# Minibinder mutations against a bacterial Imm33-like domain-containing protein

Target, a bacterial Imm33-like domain-containing protein: MQNDPSEICRRFDKVYLPPDAEQKVGIALGSLGNVPLHAVRIHPENGTSGWYIYGGEHSTDADFYQPLHVAHLAESCPDIVPYLALPPGWRVLLAPDYEDVWFDSELLKSVTDGS

Starting binder, 68 residues: HPKIEKIKRLIKTMKTDLEFLEINMMAKALQKELPGNKEVDSLLKEARSKHTKKDLSEFKKNFFYHFQ

Backbone model:
Amino acid sequence: MQNDPSEICRRFDKVYLPPDAEQKVGIALGSLGNVPLHAVRIHPENGTSGWYIYGGEHSTDADFYQPLHVAHLAESCPDIVPYLALPPGWRVLLAPDYEDVWFDSELLKSVTDGS
Amino acid sequence: HPKIEKIKRLIKTMKTDLEFLEINMMAKALQKELPGNKEVDSLLKEARSKHTKKDLSEFKKNFFYHFQ
């Protein structure tokens, strides 16, 4: 079955933090054809949703991620859109016929310490 | 359990996101085969923690570059 926003939101019950359409994600646009598709939400900051999205292998290149407004994300990466309301600290891993979603509090602590 | 031992070995050498995907899929399938198994639960958590530590290091390097 498809990834249904209502089903995904039900998993985290009472915690629902959709980004505004004008907020930005960090997205590695050139990587999105690769497996796995990975999304991580860290603590939102000035103008960001906190989402980082990439496919395949993560890269240390400074230009790996590009900013993209949430409003345009469905055009570039429709598969991740149902997950965007997950709060900071959540991770998404997608592959053909595979979906995993989990919370990782380390994402929140490390970012807070660094700011 | 031979699947547990295989997952342990794979975690030790895990480096790539594709390897993480494989390990995560195997551990989740094994959780279904062995519901409530504490060792399987721990292995899944270990693989996820190792992967998060790698990603977070790299996100910190790029974090303010993209959004500053």

The site spanned the target's strands and neighbouring loops. Binder helix 2 lay against target Pro36, Leu93, Tyr98, Asp100 and Trp102. Helix 3 ran past target Arg91, Asp104, Leu107 and His58, and helix 4 reached the surface around target Tyr52 and Tyr65. All structures and binding effects here were computed, and none was measured.

## Round 1: F63I

F63I, in helix 4, was predicted to be tolerated. Isoleucine rested against target Tyr52 as phenylalanine had, suggesting that this contact did not require an aromatic ring. The starting binder remained the parent sequence, meaning the best design so far and the basis for the next mutation.

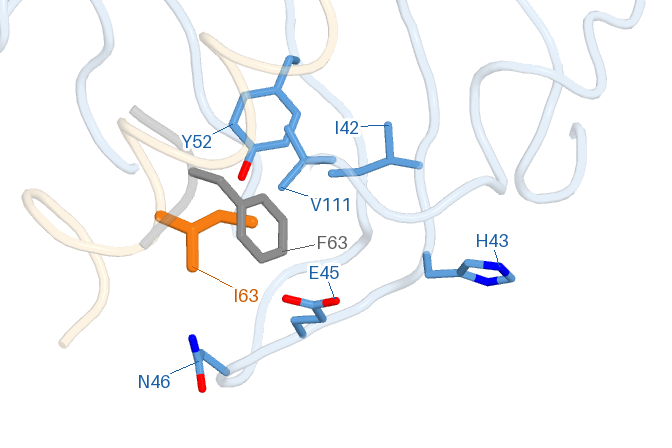
F63I near target Ile42, Glu45 and Tyr52, with the old side chain gray, the new one orange and target residues blue. Here and below, any dashes link polar atoms that lie close in one sampled model; the text follows the consensus of the predictions, so the two can differ.

## Round 2: M26K, E58Q and F59Y

Combining M26K in helix 2 with E58Q and F59Y in helix 3 left predicted binding about the same. Binder position 26 had no stable contact either way, and Gln58 stayed against target His58 and Thr60. Binder Tyr59 added target Tyr54 to its neighbours, while binder Asp55 lost its salt bridge to target Arg91. None of the mutations was kept.

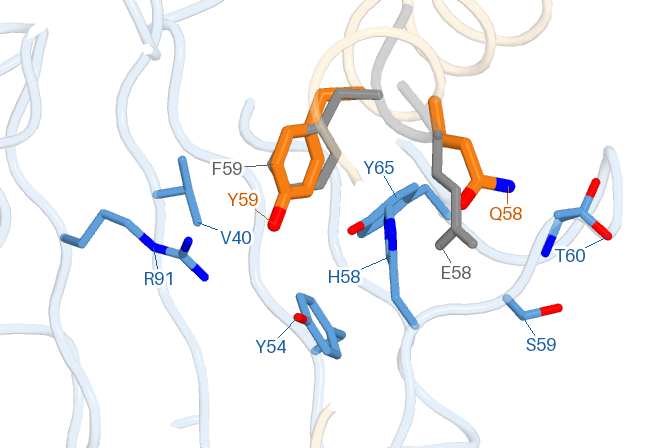
F59Y and E58Q with target Val40, Tyr54, His58, Thr60 and Tyr65.

## Round 3: R48F

R48F, in helix 3, made the design less likely to bind, by the model, and was dropped. Arginine had paired with target Asp100 and lain against Trp102. Phenylalanine cannot form that salt bridge, a plausible cause, although the mutant could not be placed reliably enough to read its contacts.

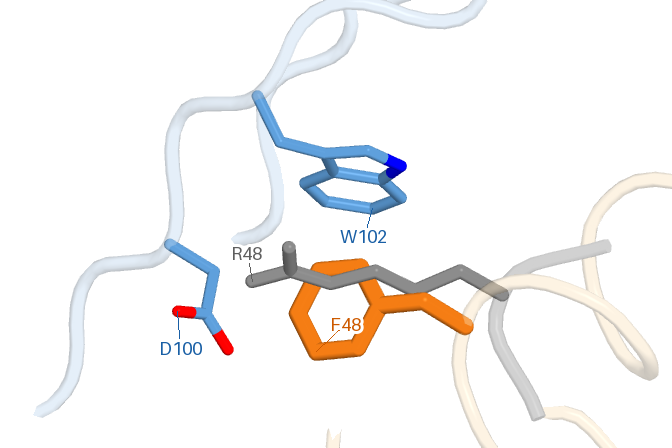
R48F beside target Asp100 and Trp102.

## Round 4: L21F

The helix 2 mutation L21F was predicted to be advantageous and entered the parent sequence. Leucine had touched target Pro36, Leu93, Ala95 and Tyr98, whereas phenylalanine retained only Pro36 and Tyr98. A broad ring may fit better against proline and tyrosine, but the contacts alone do not explain the gain.

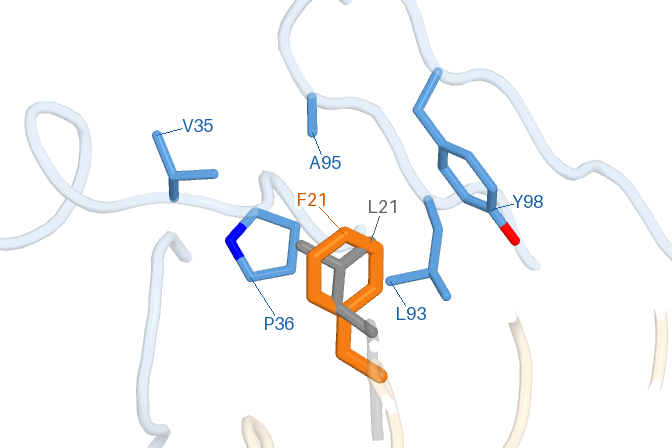
L21F among target Pro36, Leu93, Ala95 and Tyr98.

## Round 5: L18Q

L18Q, early in helix 2, made no real difference to predicted binding and was not retained. Both residues hydrogen-bonded to target Glu57 through the binder backbone, which probably explains why the side chain mattered little.

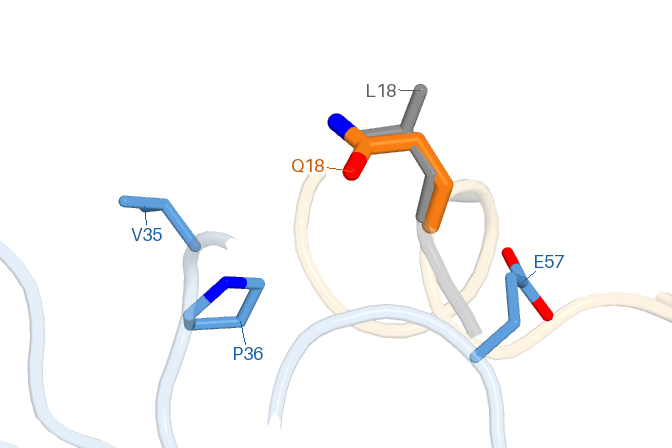
L18Q near target Val35, Pro36 and Glu57.

## Round 6: F21K

F21K was predicted to be damaging, so binder Phe21 stayed. Lysine touched target Pro36 and Leu93 but lost Tyr98, which both leucine and phenylalanine had reached. This largely nonpolar patch probably offers little compensation for partly burying a charge.

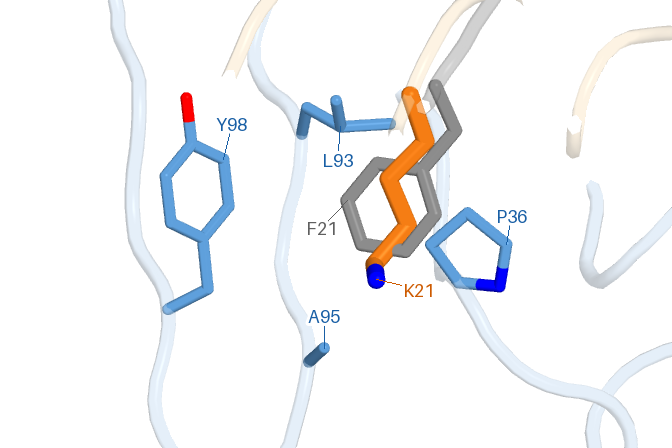
F21K with target Pro36, Leu93, Ala95 and Tyr98.

## Round 7: H51N

With H51N in helix 3, the design was about as likely to bind, by the model. Histidine had hydrogen-bonded to target Arg91, which the shorter asparagine only grazed. That bond therefore seemed dispensable here, though the parent sequence kept His51.

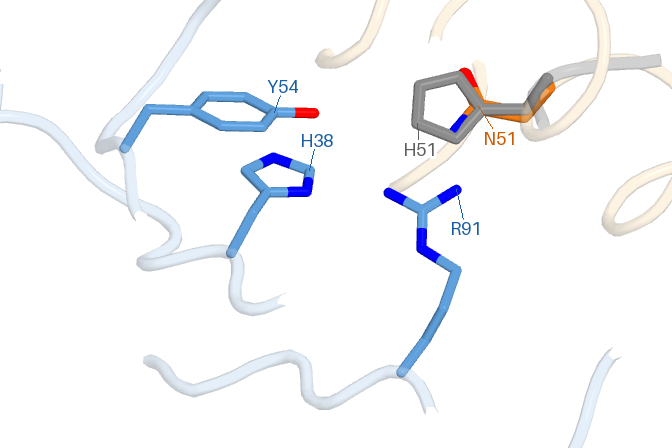
H51N near target His38, Tyr54 and Arg91.

## Round 8: D55V

D55V, also in helix 3, made binding more likely, by the model, and was carried forward. Aspartate had formed a hydrogen bond to target His58 and a salt bridge to Arg91, while valine simply leaned against His58. A carboxylate must shed water to enter an interface, and its bonds here may not have repaid that cost.

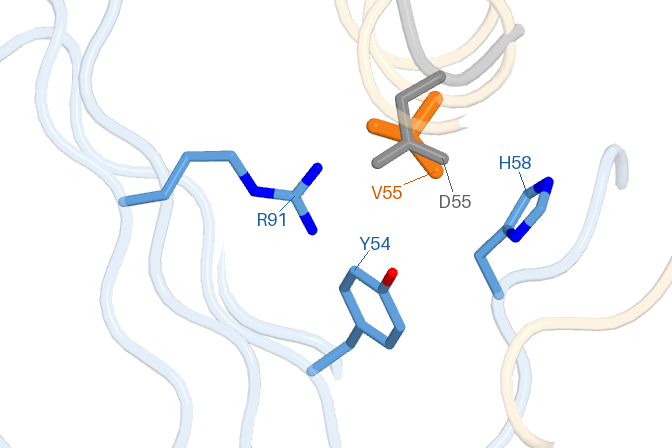
D55V beside target Tyr54, His58 and Arg91.

## Round 9: D17G, F59Y and H66Y

Together, D17G, F59Y and H66Y were predicted to be severely damaging, and all were discarded. In helix 2, binder Asp17 had hydrogen-bonded to target Tyr54 and His58, despite the like charge of nearby Glu57. Glycine kept only the backbone bond to Glu57. Binder Tyr59 added contact with target His58, and Tyr66 in helix 4 stayed against target Asp63 but lost histidine's bond to the Ala62 backbone.

D17G is a reasonable suspect, since glycine removes side-chain bonds and can loosen a helix, but it was never tested alone.

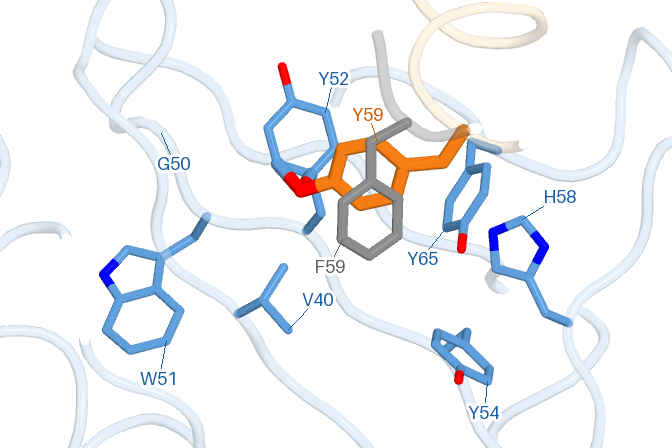
F59Y among target Val40, Tyr52, His58 and Tyr65.

## Round 10: F59M

F59M joined the parent sequence after being predicted to be advantageous. Phenylalanine had contacted target Val40, Tyr52 and Tyr65, and methionine kept only Tyr52. Elsewhere, binder Ser49 gained a hydrogen bond to target Glu106 and binder Val55 reached target Tyr54, while binder Asp17 lost some contacts. The flexible methionine may have let helix 3 settle more comfortably.

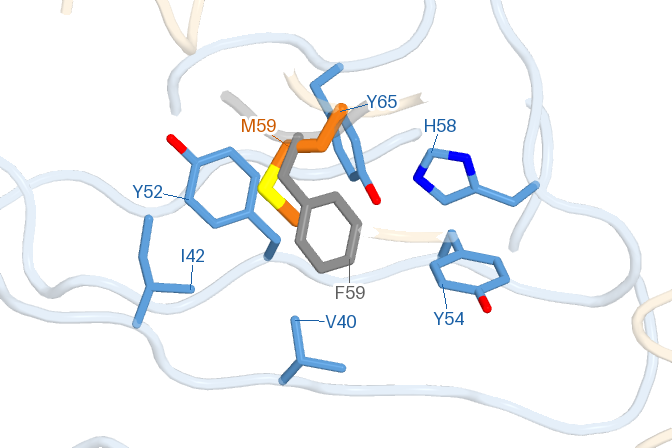
F59M with target Val40, Ile42, Tyr52 and Tyr65.

## Round 11: T52K

By the model, T52K in helix 3 left the design far less likely to bind, and it was rejected. Threonine had hydrogen-bonded to target Arg91 and Asp104 while nestling against Glu106 and Leu107. Lysine replaced those bonds with salt bridges to Asp104 and Glu106, and binder Ser49 lost its bond to target Glu106. The position apparently suits a short hydrogen-bonding residue better than a long cation, even with acidic partners available.

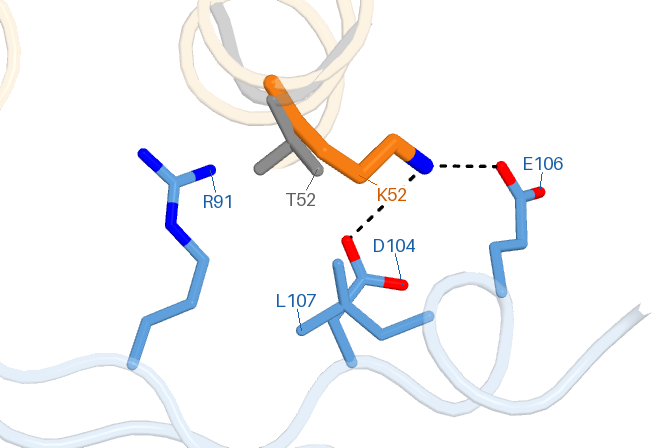
T52K among target Arg91, Asp104, Glu106 and Leu107.

## Round 12: K28R

K28R, in helix 2, was predicted to be tolerated, leaving the parent sequence unchanged. Arginine reproduced lysine's contact and salt bridge with target Asp100, so either positive side chain appeared adequate.

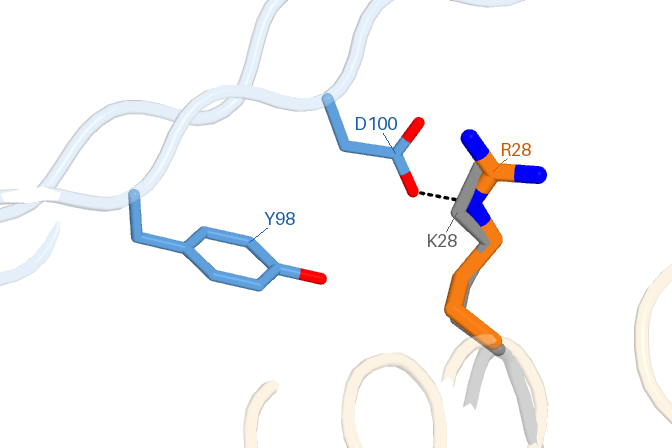
K28R beside target Tyr98 and Asp100.

## Round 13: L18Q

Tried on the updated parent sequence, L18Q was again neutral in the prediction and was not adopted. The backbone bond to target Glu57 persisted, consistent with a contact that depends on main-chain placement.

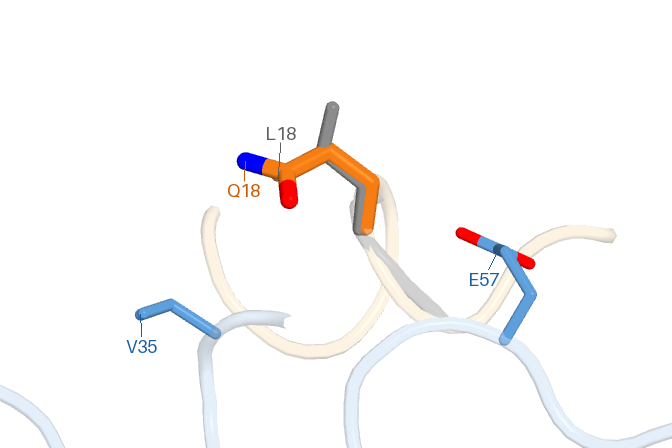
L18Q near target Val35 and Glu57.

## Round 14: F64R

F64R, in helix 4, left the modelled likelihood of binding about level and was set aside. In this parent sequence, phenylalanine lay across target Lys24, Val25, Gly26, Tyr52 and Pro67, whereas arginine found no lasting partner. New hydrogen bonds from binder Asn62 to the target backbone at Ser59 and Thr60 may have compensated, but the contacts do not clearly explain the tolerance.

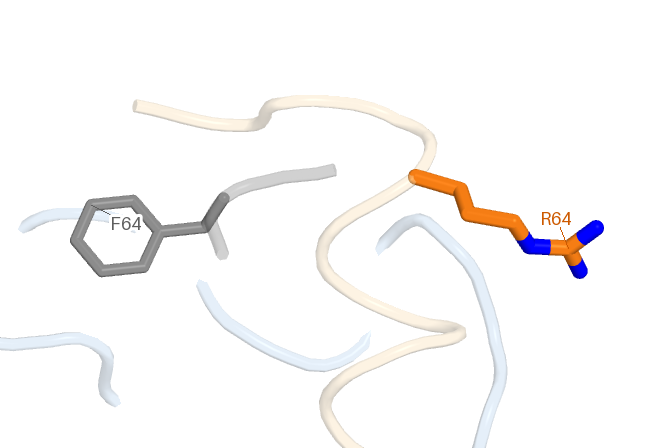
F64R, with the old binder laid onto the new pose and no target residue close enough to draw.

## Round 15: F20I

The prediction for F20I, in helix 2, was damaging, and binder Phe20 was retained. Its ring had rested against target Trp102, while isoleucine made no consistent contact. The shorter, branched side chain probably could not reach the tryptophan's flat surface.

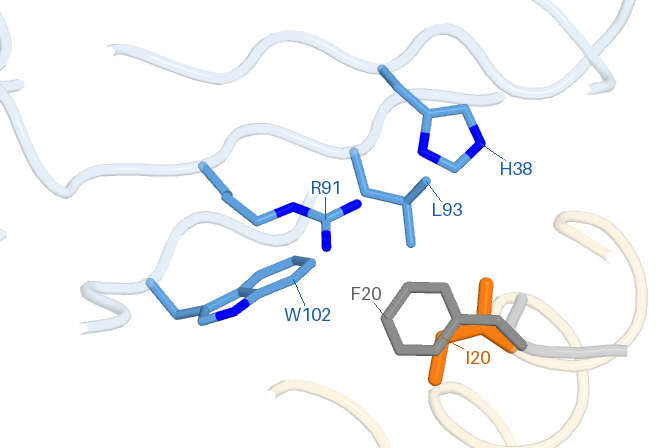
F20I with target His38, Arg91, Leu93 and Trp102.

## Round 16: L18Q, K28R and F63P

The combination of L18Q, K28R and F63P was more likely to bind, by the model, and became the parent sequence. Binder Gln18 and Arg28 preserved the interactions with target Glu57 and Asp100. Binder Pro63 still touched target Ala62 but lost the backbone hydrogen bond that Phe63 had made to it. Meanwhile, binder Met59 gained contacts with target Val40, Ile42 and Tyr65.

L18Q and K28R had each been neutral alone, which points to F63P or a joint effect. Proline often suits the start of a helix and might have steadied helix 4, but no variant isolated it.

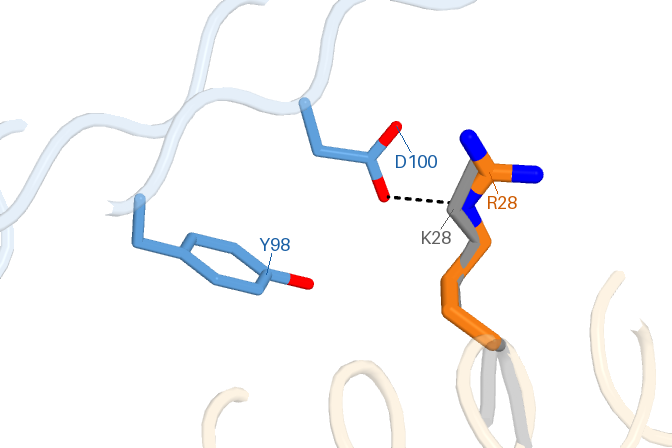
K28R next to target Tyr98 and Asp100.

## Round 17: L56F

L56F, in helix 3, was predicted to be tolerated but was not kept. Phenylalanine preserved leucine's contact with target Leu107 and extended to Ile42 and Ser110, while binder Met59 lost its contact with target Ile42. The larger ring may merely have traded one contact for another.

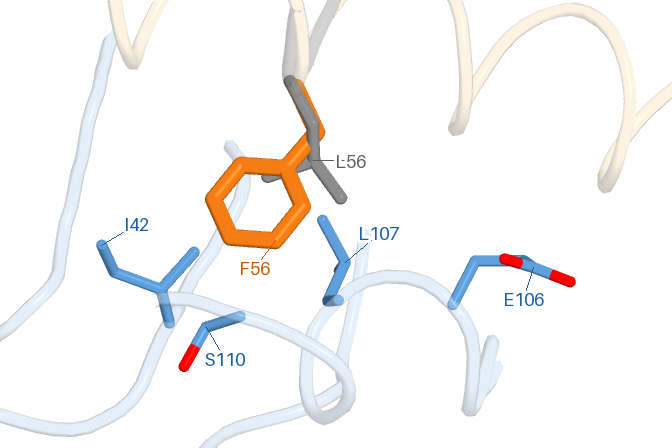
L56F among target Ile42, Glu106, Leu107 and Ser110.

## The best design and what the target favors

The best design overall came from round 16: HPKIEKIKRLIKTMKTDQEFFEINMMARALQKELPGNKEVDSLLKEARSKHTKKVLSEMKKNPFYHFQ

It carried L18Q, L21F, K28R, D55V, F59M and F63P. By the model, it was far more likely to bind than the starting binder, and its interface was predicted with confidence.

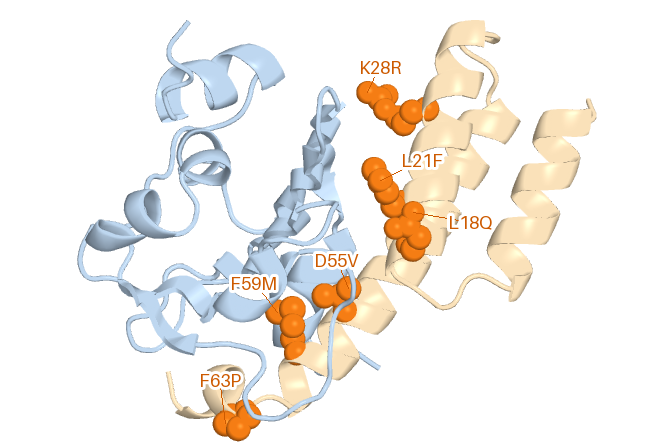
The whole final complex, with the target pale blue, the binder pale orange and side chains that differ from the start as orange spheres.

On helix 2, the predictions favored aromatic rings: binder Phe20 against target Trp102, and binder Phe21 against target Pro36 and Tyr98. On helix 3, they favored Arg48 facing target Asp100 and a compact Thr52 bonded to target Arg91 and Asp104. They also preferred a small nonpolar valine at binder position 55 and a flexible methionine at 59. Binder Asp17 and Pro63 looked worth keeping, though that evidence came from combined mutations.

Binder positions 18, 28, 51, 56 and 64 tolerated the replacements tried. The predictions argued against shrinking the ring at 20 to isoleucine, placing lysine at 21 or 52, and replacing the charge at 48 with phenylalanine. They favored side chains suited to their immediate surroundings, and extra contacts or salt bridges did not by themselves improve predicted binding.